The target is the HTH-type transcriptional regulator SinR from Clostridia.

Target sequence: MVGEALRLLRIFNGYKSAELAEKLGISQSYVSEIENNKKQPTMDILDKYASVFEMKKSTLLLFAEALENDVEAQNDKKQKVALAGMKLLKILERVGKFEDE

Starting nanobody, numbered sequentially along the chain: QVQLVESGGGLVQAGGSLRLSCAASGYTFDYPIMGWFRQAPGKEREGVAAMNTNNGNTLYADSVKGRFTISRDKGKNTVYLQMDSLKPEDTATYYCAAMRYIFAPPSLHQWGQGTQVTVSS

Co-folded model of the target and the binder:
């Protein structure tokens, strides 16, 4: 399910697949395969995703876990995006507090 | 370099409404995401709402969904937070933020000075 979290991050930030692929240094088809869960990203690729979005890899994985728990209860694509966005804001709250340290 | 100026805070009775404004100036192109955070005394700062101003995608915290609406003035770099059906637990200092990436560390965001919202019962 990390693929859906990575897809939603891309979409919310307004990147096309090709644009993100260039930033990651991988092919557009590989981005598509990762996002559709046809291939699991390596830890190196996850580090590149985290670097592109200027976040910790642990934050990315926390988002993916939270998304999996809530999104699977929803069948509406628009509802899934809105719910994932609410989880992003909740995770941002936690990151903001610890970044002050 | 981006400067953010919040306005619209104040005292309001429960059930009432307020509209916060955040005017951005300077190099706003690099900060496509604008949003609102809040912090009550003794609590952690929490996200309230955010918008990617390039594509219109919006995000809301569970606690404000259906009551708050983030919007923007397309002709100006101004975002608004319409707060309806206000509750005492909405009492907080509200901060506007301009963000390149929503999960970036807060030190990389541009922050306003904050505006106080107080909801009396």
């Amino acid at each position: 399910m990390v693929g859906e979290a990575l897809r939603l991050l891309r979409i919310f930030n307004g990147y096309k697949s090709a644009e993100l692929a260039e930033k990651l240094g991988i092919s557009q088809s590989y981005v598509s395969e990762i996002e559709n869960n046809k291939k699991q990203p390596t830890m190196d690729i996850l580090d590149k995703y985290a670097s592109v979005f200027e976040m910790k890899k642990s934050t990315l994985l926390l988002f993916a876990e939270a998304l999996e728990n809530d999104v699977e209860a929803q069948n509406d694509k628009k509802q899934k995006v809105a719910l994932a966005g609410m989880k992003l804001l909740k995770i941002l709250e936690r990151v903001g507090k610890f970044e002050d340290e | 370099q981006v400067q953010l100026v919040e306005s619209g805070g104040g005292l309001v009775q429960a059930g009432g409404s307020l509209r916060l404004s955040c005017a951005a100036s300077g190099y706003t192109f690099d900060y496509p995401i604008m949003g609102w955070f809040r912090q009550a005394p003794g609590k952690e700062r929490e996200g309230v709402a955010a918008m990617n101003t390039n594509n219109g995608n919006t995000l809301y915290a569970d606690s404000v969904k259906g009551r708050f609406t983030i919007s923007r003035d397309k002709g100006k770099n101004t975002v608004y937070l319409q707060m309806d059906s206000l509750k005492p637990e909405d009492t907080a200092t509200y901060y506007c933020a301009a963000m390149r990436y929503i999960f970036a560390p807060p030190s990389l965001h541009q922050w306003g000075q904050g505006t106080q919202v107080t909801v009396s019962s």

Every structure here was computed, and every statement about binding rests on a prediction for the interface, with nothing measured.

The first round made the swap N57L in the nanobody's CDR2, where the asparagine lay against target F12. The variant was predicted to bind more tightly and became the parent sequence. The leucine kept F12 and also reached target I11 and V81. All three are nonpolar, so a greasy side chain probably suited the patch better than an amide that prefers water.

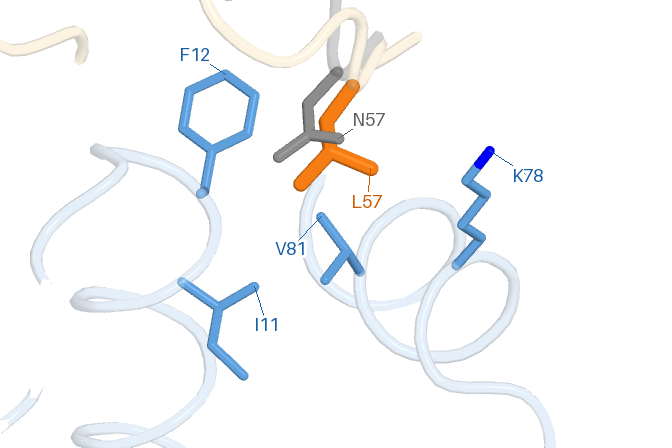
N57L beside target I11, F12, K78 and V81, with the old side chain in gray, the new one in orange and target residues in blue. Dashes in these pictures mark polar contacts in a single prediction; only those that persist from model to model count as bonds in the text.

Round 2 paired T58Y in CDR2 with P105V in CDR3. The threonine had only grazed target F12, and the proline had only grazed target E54 and E99. Computed binding went up sharply, and both swaps were carried forward. The nanobody settled into a different pose, with V105 making a backbone-to-backbone hydrogen bond to target E54 and the backbone of binder I102 bonding to target N13. Y58 remained at the fringe. Valine has the backbone NH that proline lacks, which may have helped, though neither swap was tested alone.

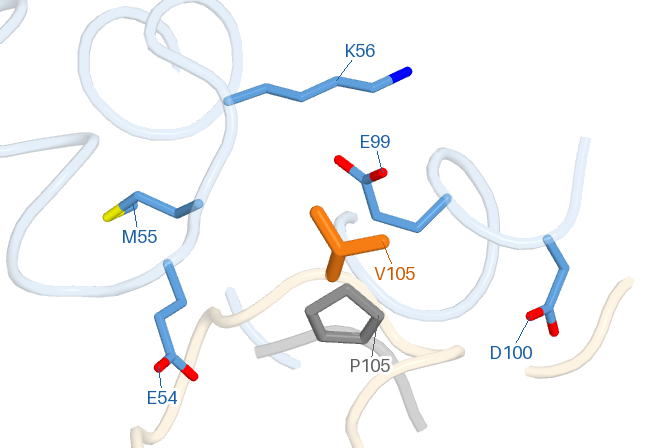
P105V with target E54, M55, K56, E99 and D100.

Round 3 tried P106H, replacing a CDR3 proline that rested on target E99. Predicted affinity decreased, so the parent sequence stayed. In a shifted pose, the histidine merely brushed target K56, and target E54 lost both its backbone bond to V105 and its contact with binder L108. The rigid proline may have been holding this stretch of loop in shape.

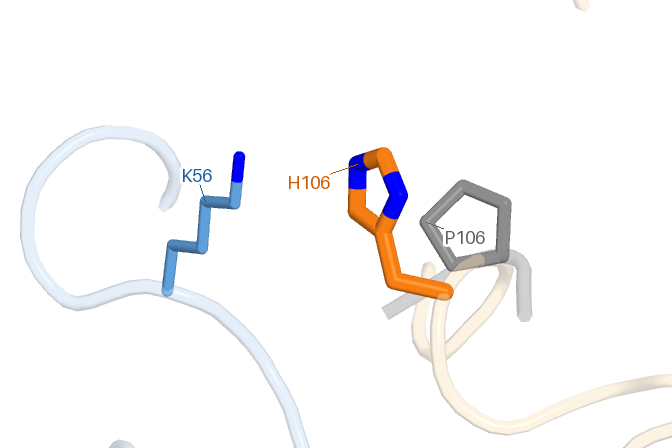
P106H near target K56, with the old binder laid onto the new pose.

Round 4 tested L57I+P106H, changing the leucine on target I11 and F12 along with the proline on target E99. This design ranked far lower. The isoleucine touched the same two residues, the histidine hydrogen-bonded to E99, and new contacts included a salt bridge from binder E44 to target K97. However, the V105 backbone bond disappeared again, as did the packing of binder N52 on F12. Since the drop exceeded that of P106H alone, isoleucine's branching near the backbone may have added a cost.

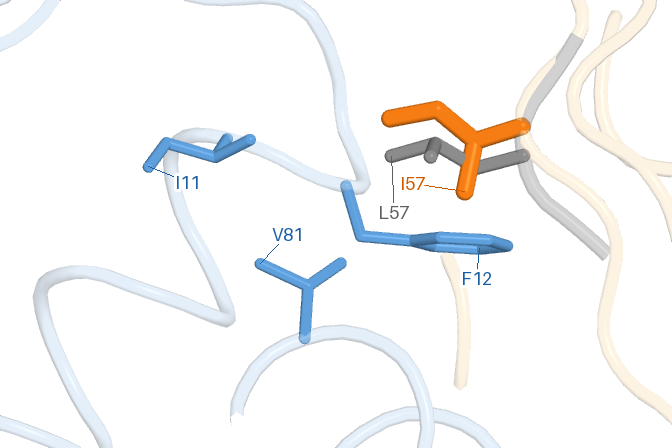
L57I beside target I11, F12 and V81.

Round 5 brought L57G+Y101R+I102N. Besides the leucine on target I11 and F12, this changed two CDR3 residues. Y101 lay against target N13, Y15, F53 and E54 and hydrogen-bonded to Y15, while I102 sat on F12 and bonded to N13 through its backbone. Computed binding fell steeply, and the model could not place the nanobody reliably. Stripping three hydrophobic side chains from the interface at once was the likely trouble.

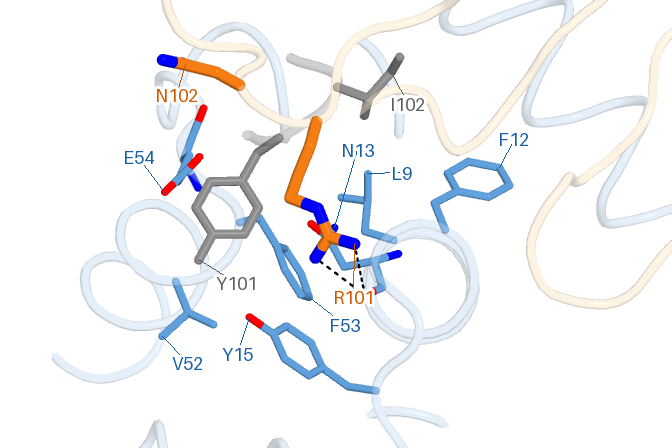
Y101R and I102N with target residues including F12, N13, Y15, F53 and E54.

In round 6, P106N put asparagine in place of the proline on target E99. The result was much inferior by the score. The asparagine hardly reached E99, and binder A104 came away from target E54. Gains in the framework, from E44 to target K97 and from D62 to target M86, did not compensate. As with histidine, a looser loop is a plausible explanation.

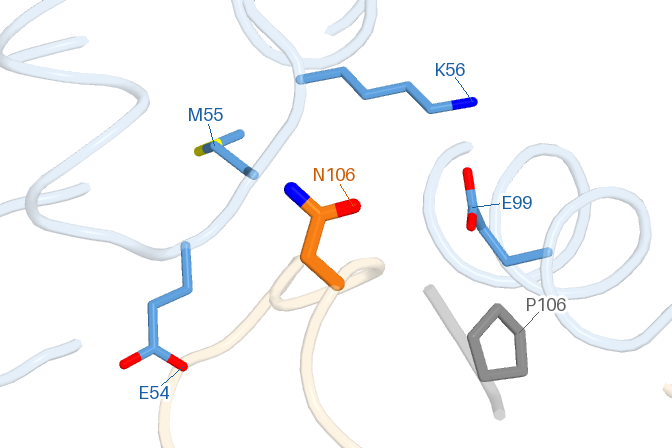
P106N with target E54, M55, K56 and E99, the old binder laid onto the new pose.

A50P+P106T followed in round 7. The CDR2 alanine made only glancing contact with target F12 and L92, and the proline was again the one on target E99. The pair was predicted to bind much more weakly. The pose moved, the threonine just skimmed target E54, and binder V105 and L108 lost their hold on that glutamate, echoing round 3. A proline in the strand at position 50 could have done harm of its own.

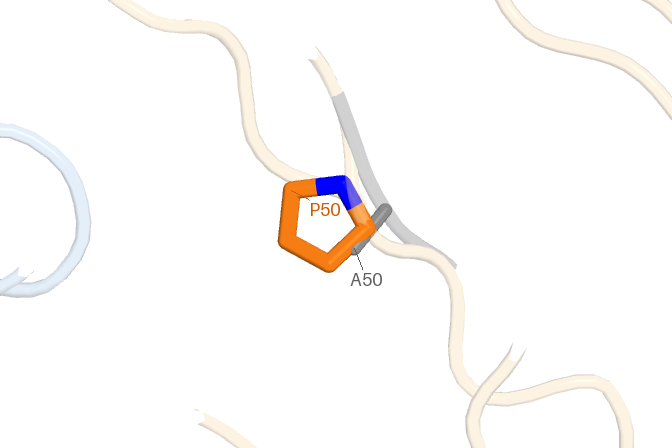
A50P, with the old binder laid onto the new pose and no target residue close enough to draw.

Round 8 made the single swap Y101L, at the tyrosine nestled among target N13, Y15, F53 and E54. Predicted affinity dropped a long way, and no dependable pose emerged. Leucine is hydrophobic but has neither a flat ring nor a hydroxyl, so this partly aromatic, partly polar site apparently needed more than grease.

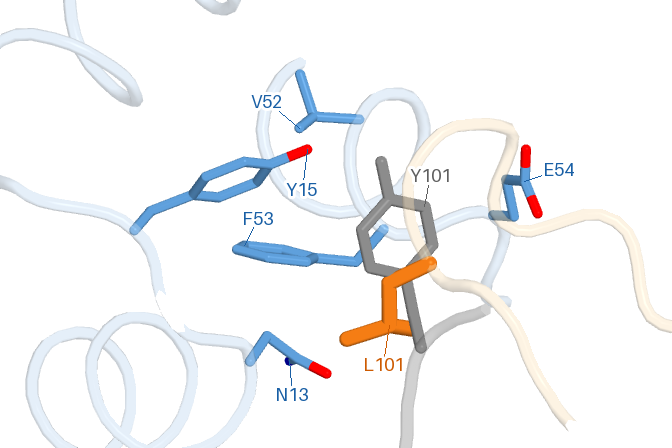
Y101L laid onto the earlier design's pose, with target N13, Y15, V52, F53 and E54.

Round 9 combined N52S+Y58H+F103V. In CDR2, N52 touched target F12 and hydrogen-bonded to its backbone, while Y58 sat at the edge of the interface. In CDR3, F103 lay in a hydrophobic pocket formed by target F63, L88, I91, L92 and V95. The variant ranked far below the parent sequence, with its placement uncertain. Valine may have been too short for the pocket, but the other two swaps could share the blame.

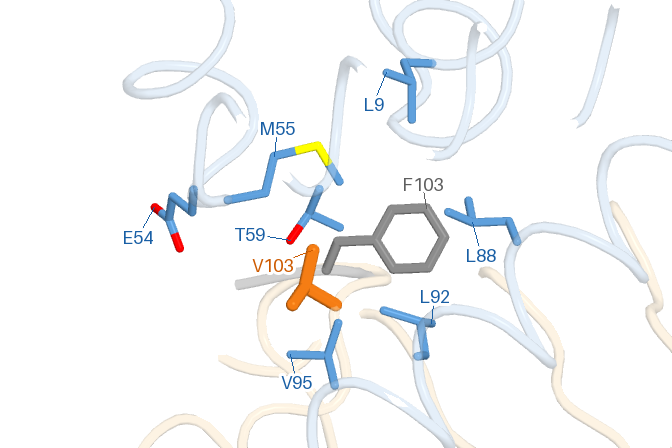
F103V with target residues including L9, M55, T59, L88, L92 and V95.

Round 10 was L57T+R100I+I102V. L57 covered target I11 and F12, R100 in CDR3 formed a salt bridge with target E54, and I102 touched target F12 and N13. Computed binding went far down, leaving no trustworthy pose to inspect. The swaps removed a charge partner for E54 and shrank two side chains on F12, and either might have mattered.

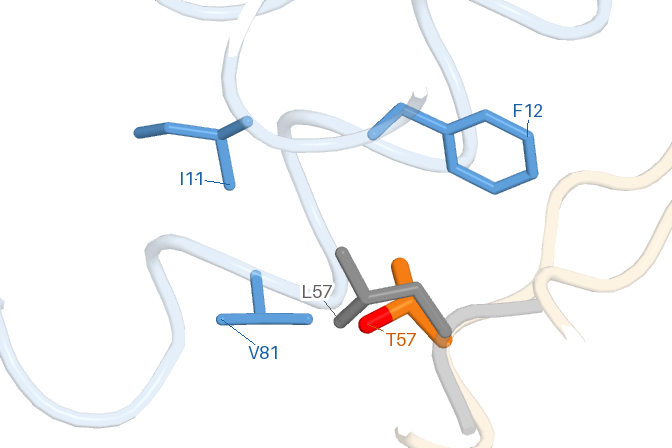
L57T laid onto the earlier design's pose, with target I11, F12 and V81.

With Y101F, round 11 removed just the hydroxyl that hydrogen-bonded to target Y15. The variant was predicted to bind more weakly, though the loss was smaller than with leucine. The ring still met target N13, Y15, F53 and E54. The pose shifted, bringing binder Y58 onto target L92 and breaking a bond from binder N55 to the F12 backbone. Together with round 8, this suggests that the ring did much of the work and the hydroxyl added to it.

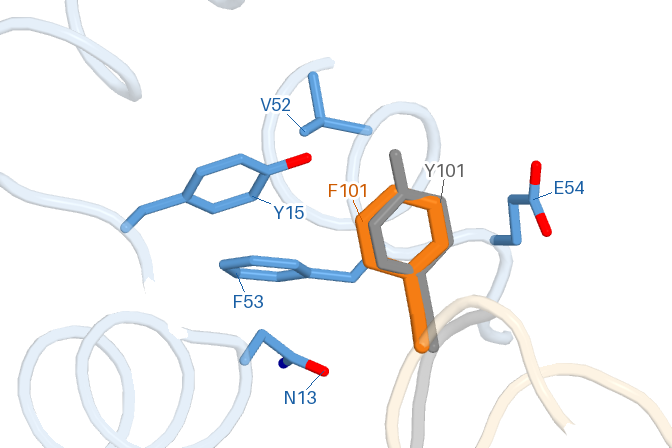
Y101F with target N13, Y15, V52, F53 and E54, the old binder laid onto the new pose.

Round 12 introduced L59Y+V105D. The CDR2 leucine spanned target F12, G85, L88 and L89, and the valine made the backbone bond to target E54. By the score, this design was far inferior. That bond survived a change of pose, while the tyrosine touched F12, L88 and L92 and left G85 and L89. The ring may have been too bulky for the leucine's slot, and the aspartate may have been repelled by target E54 and E99.

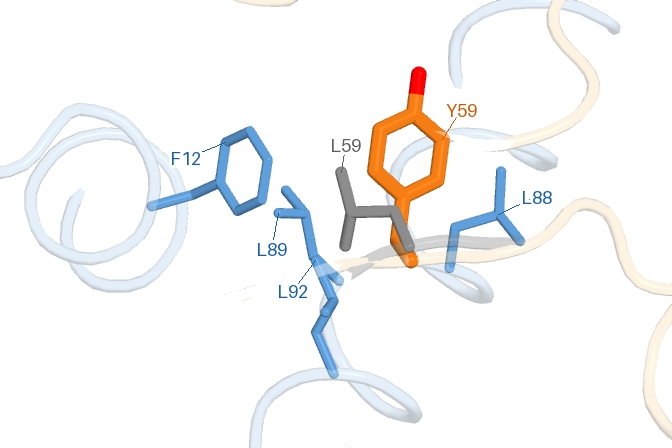
L59Y with target F12, L88, L89 and L92, the old binder laid onto the new pose.

Round 13 changed three CDR3 residues through Y101R+I102T+L108I: the tyrosine bonded to target Y15, the isoleucine on target F12 and the leucine on target E54. Predicted affinity decreased greatly, and the model found no convincing arrangement. Given round 8, losing the aromatic ring could have been enough, so little can be concluded about the other two swaps.

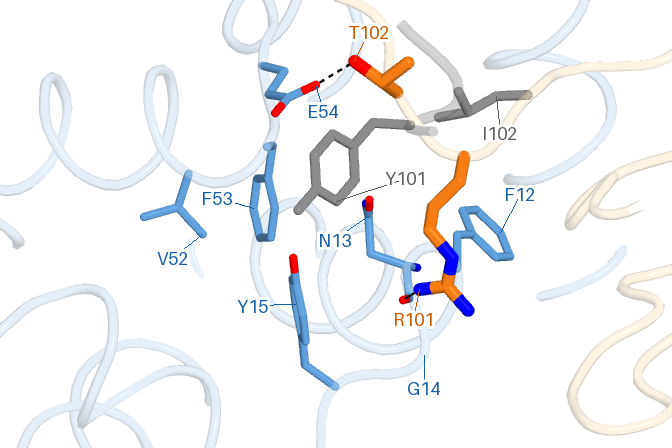
Y101R and I102T with target residues including F12, N13, Y15, F53 and E54.

Round 14 tried F103L+L108H, at the phenylalanine in the pocket around target F63, L88 and L92 and the leucine against target E54. The design ranked higher, and both swaps entered the parent sequence. In an adjusted pose, L103 kept most of the pocket contacts, gave up target V95 and added L9 and M55. H108 both touched E54 and hydrogen-bonded to it. A flexible leucine may have fitted the pocket well, and histidine offered the carboxylate a polar partner, but the credit cannot be divided.

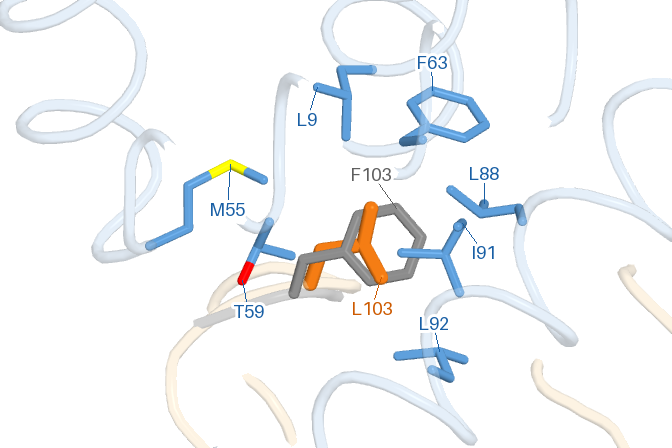
F103L among target L9, M55, T59, F63, L88, I91 and L92.

In round 15, V105P restored the starting proline where valine bonded to the backbone of target E54 and leaned on target E99. Computed binding went down heavily. The proline kept the E99 contact but, having no NH to donate, lost the hydrogen bond. This parent sequence seems to have depended on that bond.

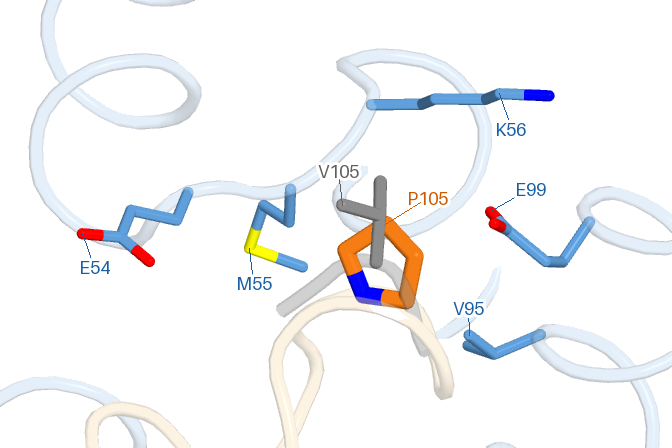
V105P with target E54, M55, K56, V95 and E99.

Round 16 tested F29S+N52I+V105P. F29 in CDR1 had no lasting contact with the target, N52 touched target F12 and bonded to its backbone, and V105 held target E54 and E99 as before. This combination was predicted to bind more tightly, and all three swaps were kept.

The pose changed, with I52 lying on F12, P105 on E99 and S29 still away from the target. Binder N54 gained a hydrogen bond to the backbone of target G14, and L57 traded target I11 for V81. Binder I33 left F12, and L59 left target L88. Because V105P alone had been costly, F29S, N52I or both must have made the difference. Isoleucine on the F12 ring is the more obvious candidate, perhaps favoring a pose that no longer needed the backbone bond at 105.

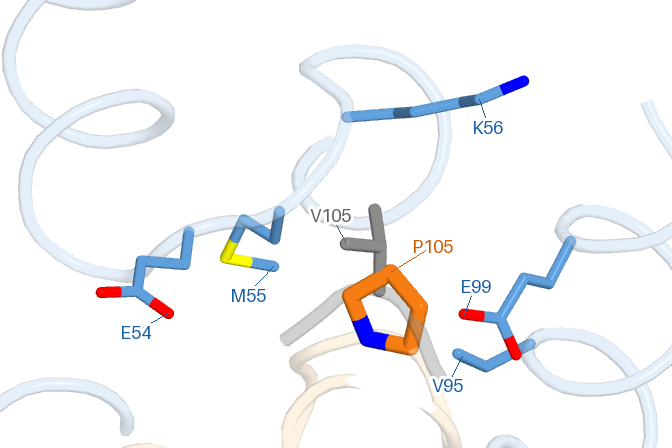
V105P, made alongside F29S and N52I, with target E54, M55, K56, V95 and E99.

Round 17 made N55T+L103F+H108L, undoing round 14 and replacing a CDR2 asparagine that bonded to the backbone of target I11. L103 sat in the hydrophobic pocket, and H108 bonded to target E54. The variant ranked much lower. The phenylalanine touched more of the pocket, adding target L9 and I91, but T55 only rested on target G14 and L108 only on E54. Binder K65 and A104 also lost contacts. Giving up two hydrogen bonds probably outweighed any extra packing.

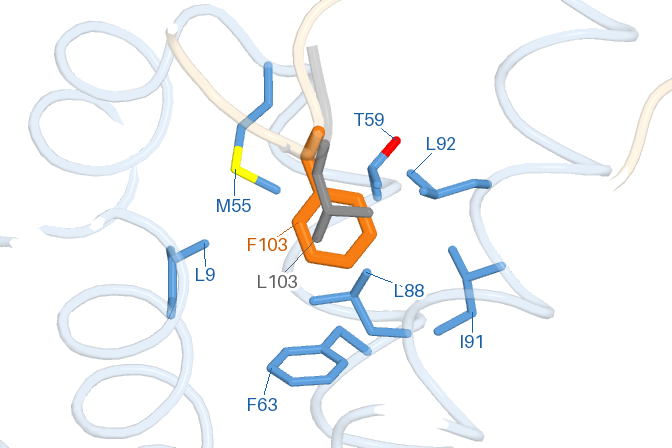
L103F among target L9, M55, T59, F63, L88, I91 and L92.

Round 18 tested L59Y+Y101P+I102V. L59 lay across target F12, G85 and L89, Y101 engaged target Y15, F53 and E54, and I102 now touched target L88 while bonding to N13. Predicted affinity plunged, and the pose could not be assigned with confidence. Proline removed the ring at 101 and may also have bent the loop, which obscures any effect of the other swaps.

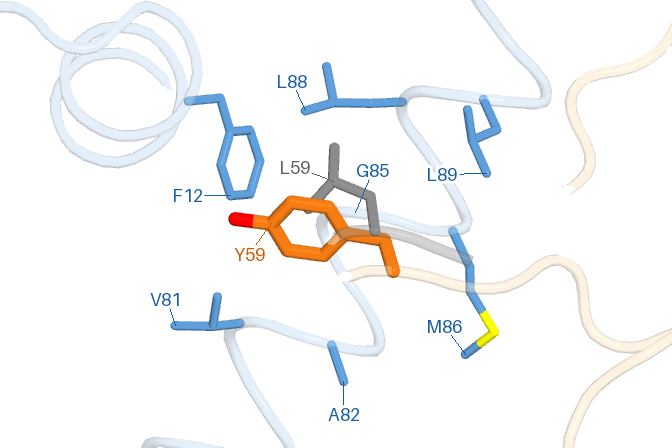
L59Y with target residues including F12, G85, L88 and L89.

Round 19 paired Y101R+S107Y, changing the tyrosine bonded to target Y15 and a CDR3 serine that made two hydrogen bonds to target E99, one through its backbone. The design was predicted to bind far more weakly and had no reliable pose. Despite the nearby target E54, arginine again appeared a poor substitute for the ring, and the bulky Y107 may have disturbed the E99 bonds.

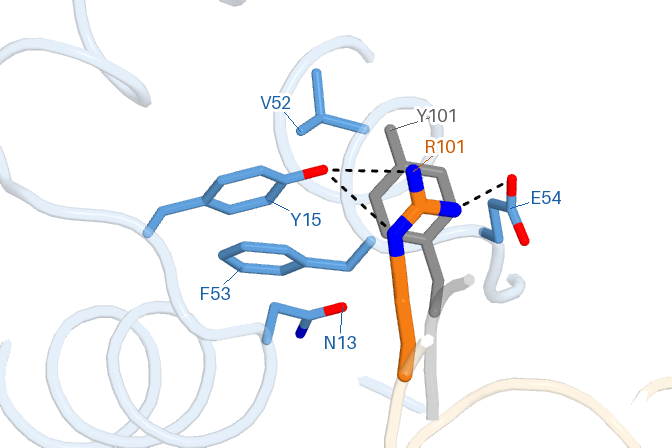
Y101R with target N13, Y15, V52, F53 and E54.

The best design overall came from round 16 and ranked far above the start, with a confidently predicted interface. It carried F29S+N52I+N57L+T58Y+F103L+L108H, with position 105 back at its original proline.

Final sequence: QVQLVESGGGLVQAGGSLRLSCAASGYTSDYPIMGWFRQAPGKEREGVAAMITNNGLYLYADSVKGRFTISRDKGKNTVYLQMDSLKPEDTATYYCAAMRYILAPPSHHQWGQGTQVTVSS

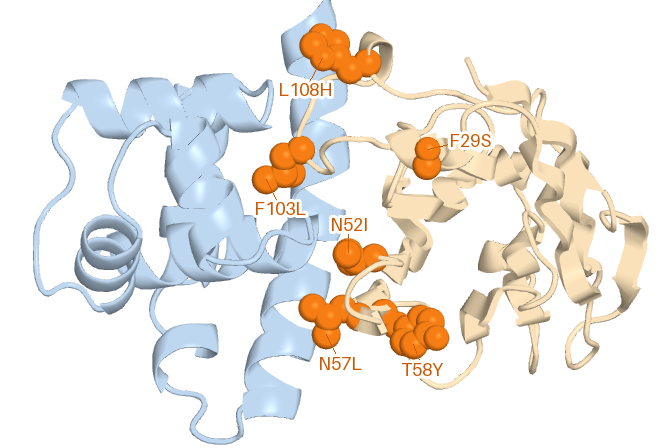
The whole final complex, with the target in pale blue, the binder in pale orange and side chains that differ from the start as orange spheres.

For this target, the predictions favor covering two hydrophobic areas. Target F12, with V81 and L89 nearby, was best served by aliphatic side chains in CDR2: I52, L57 and L59. The pocket of target M55, F63, L88 and L92 took leucine or phenylalanine at binder position 103, with leucine in the best design. Beside it, the clearest preference was for tyrosine at binder 101, its ring against target Y15, F53 and E54 and its hydroxyl bonded to Y15.

Around those areas, the predictions favor polar partners: binder H108 and S107 for target E54 and E99, and binder N54 and N55 for the target backbone at G14 and I11. They also favor keeping proline at binder 106, while the choice between valine and proline at 105 depended on the rest of the sequence. The clearest things to avoid are a nonaromatic residue at 101 and replacement of P106. On weaker evidence from combined swaps, the same goes for small side chains at 57 or 103, tyrosine at 59 and an acid near the target's two glutamates.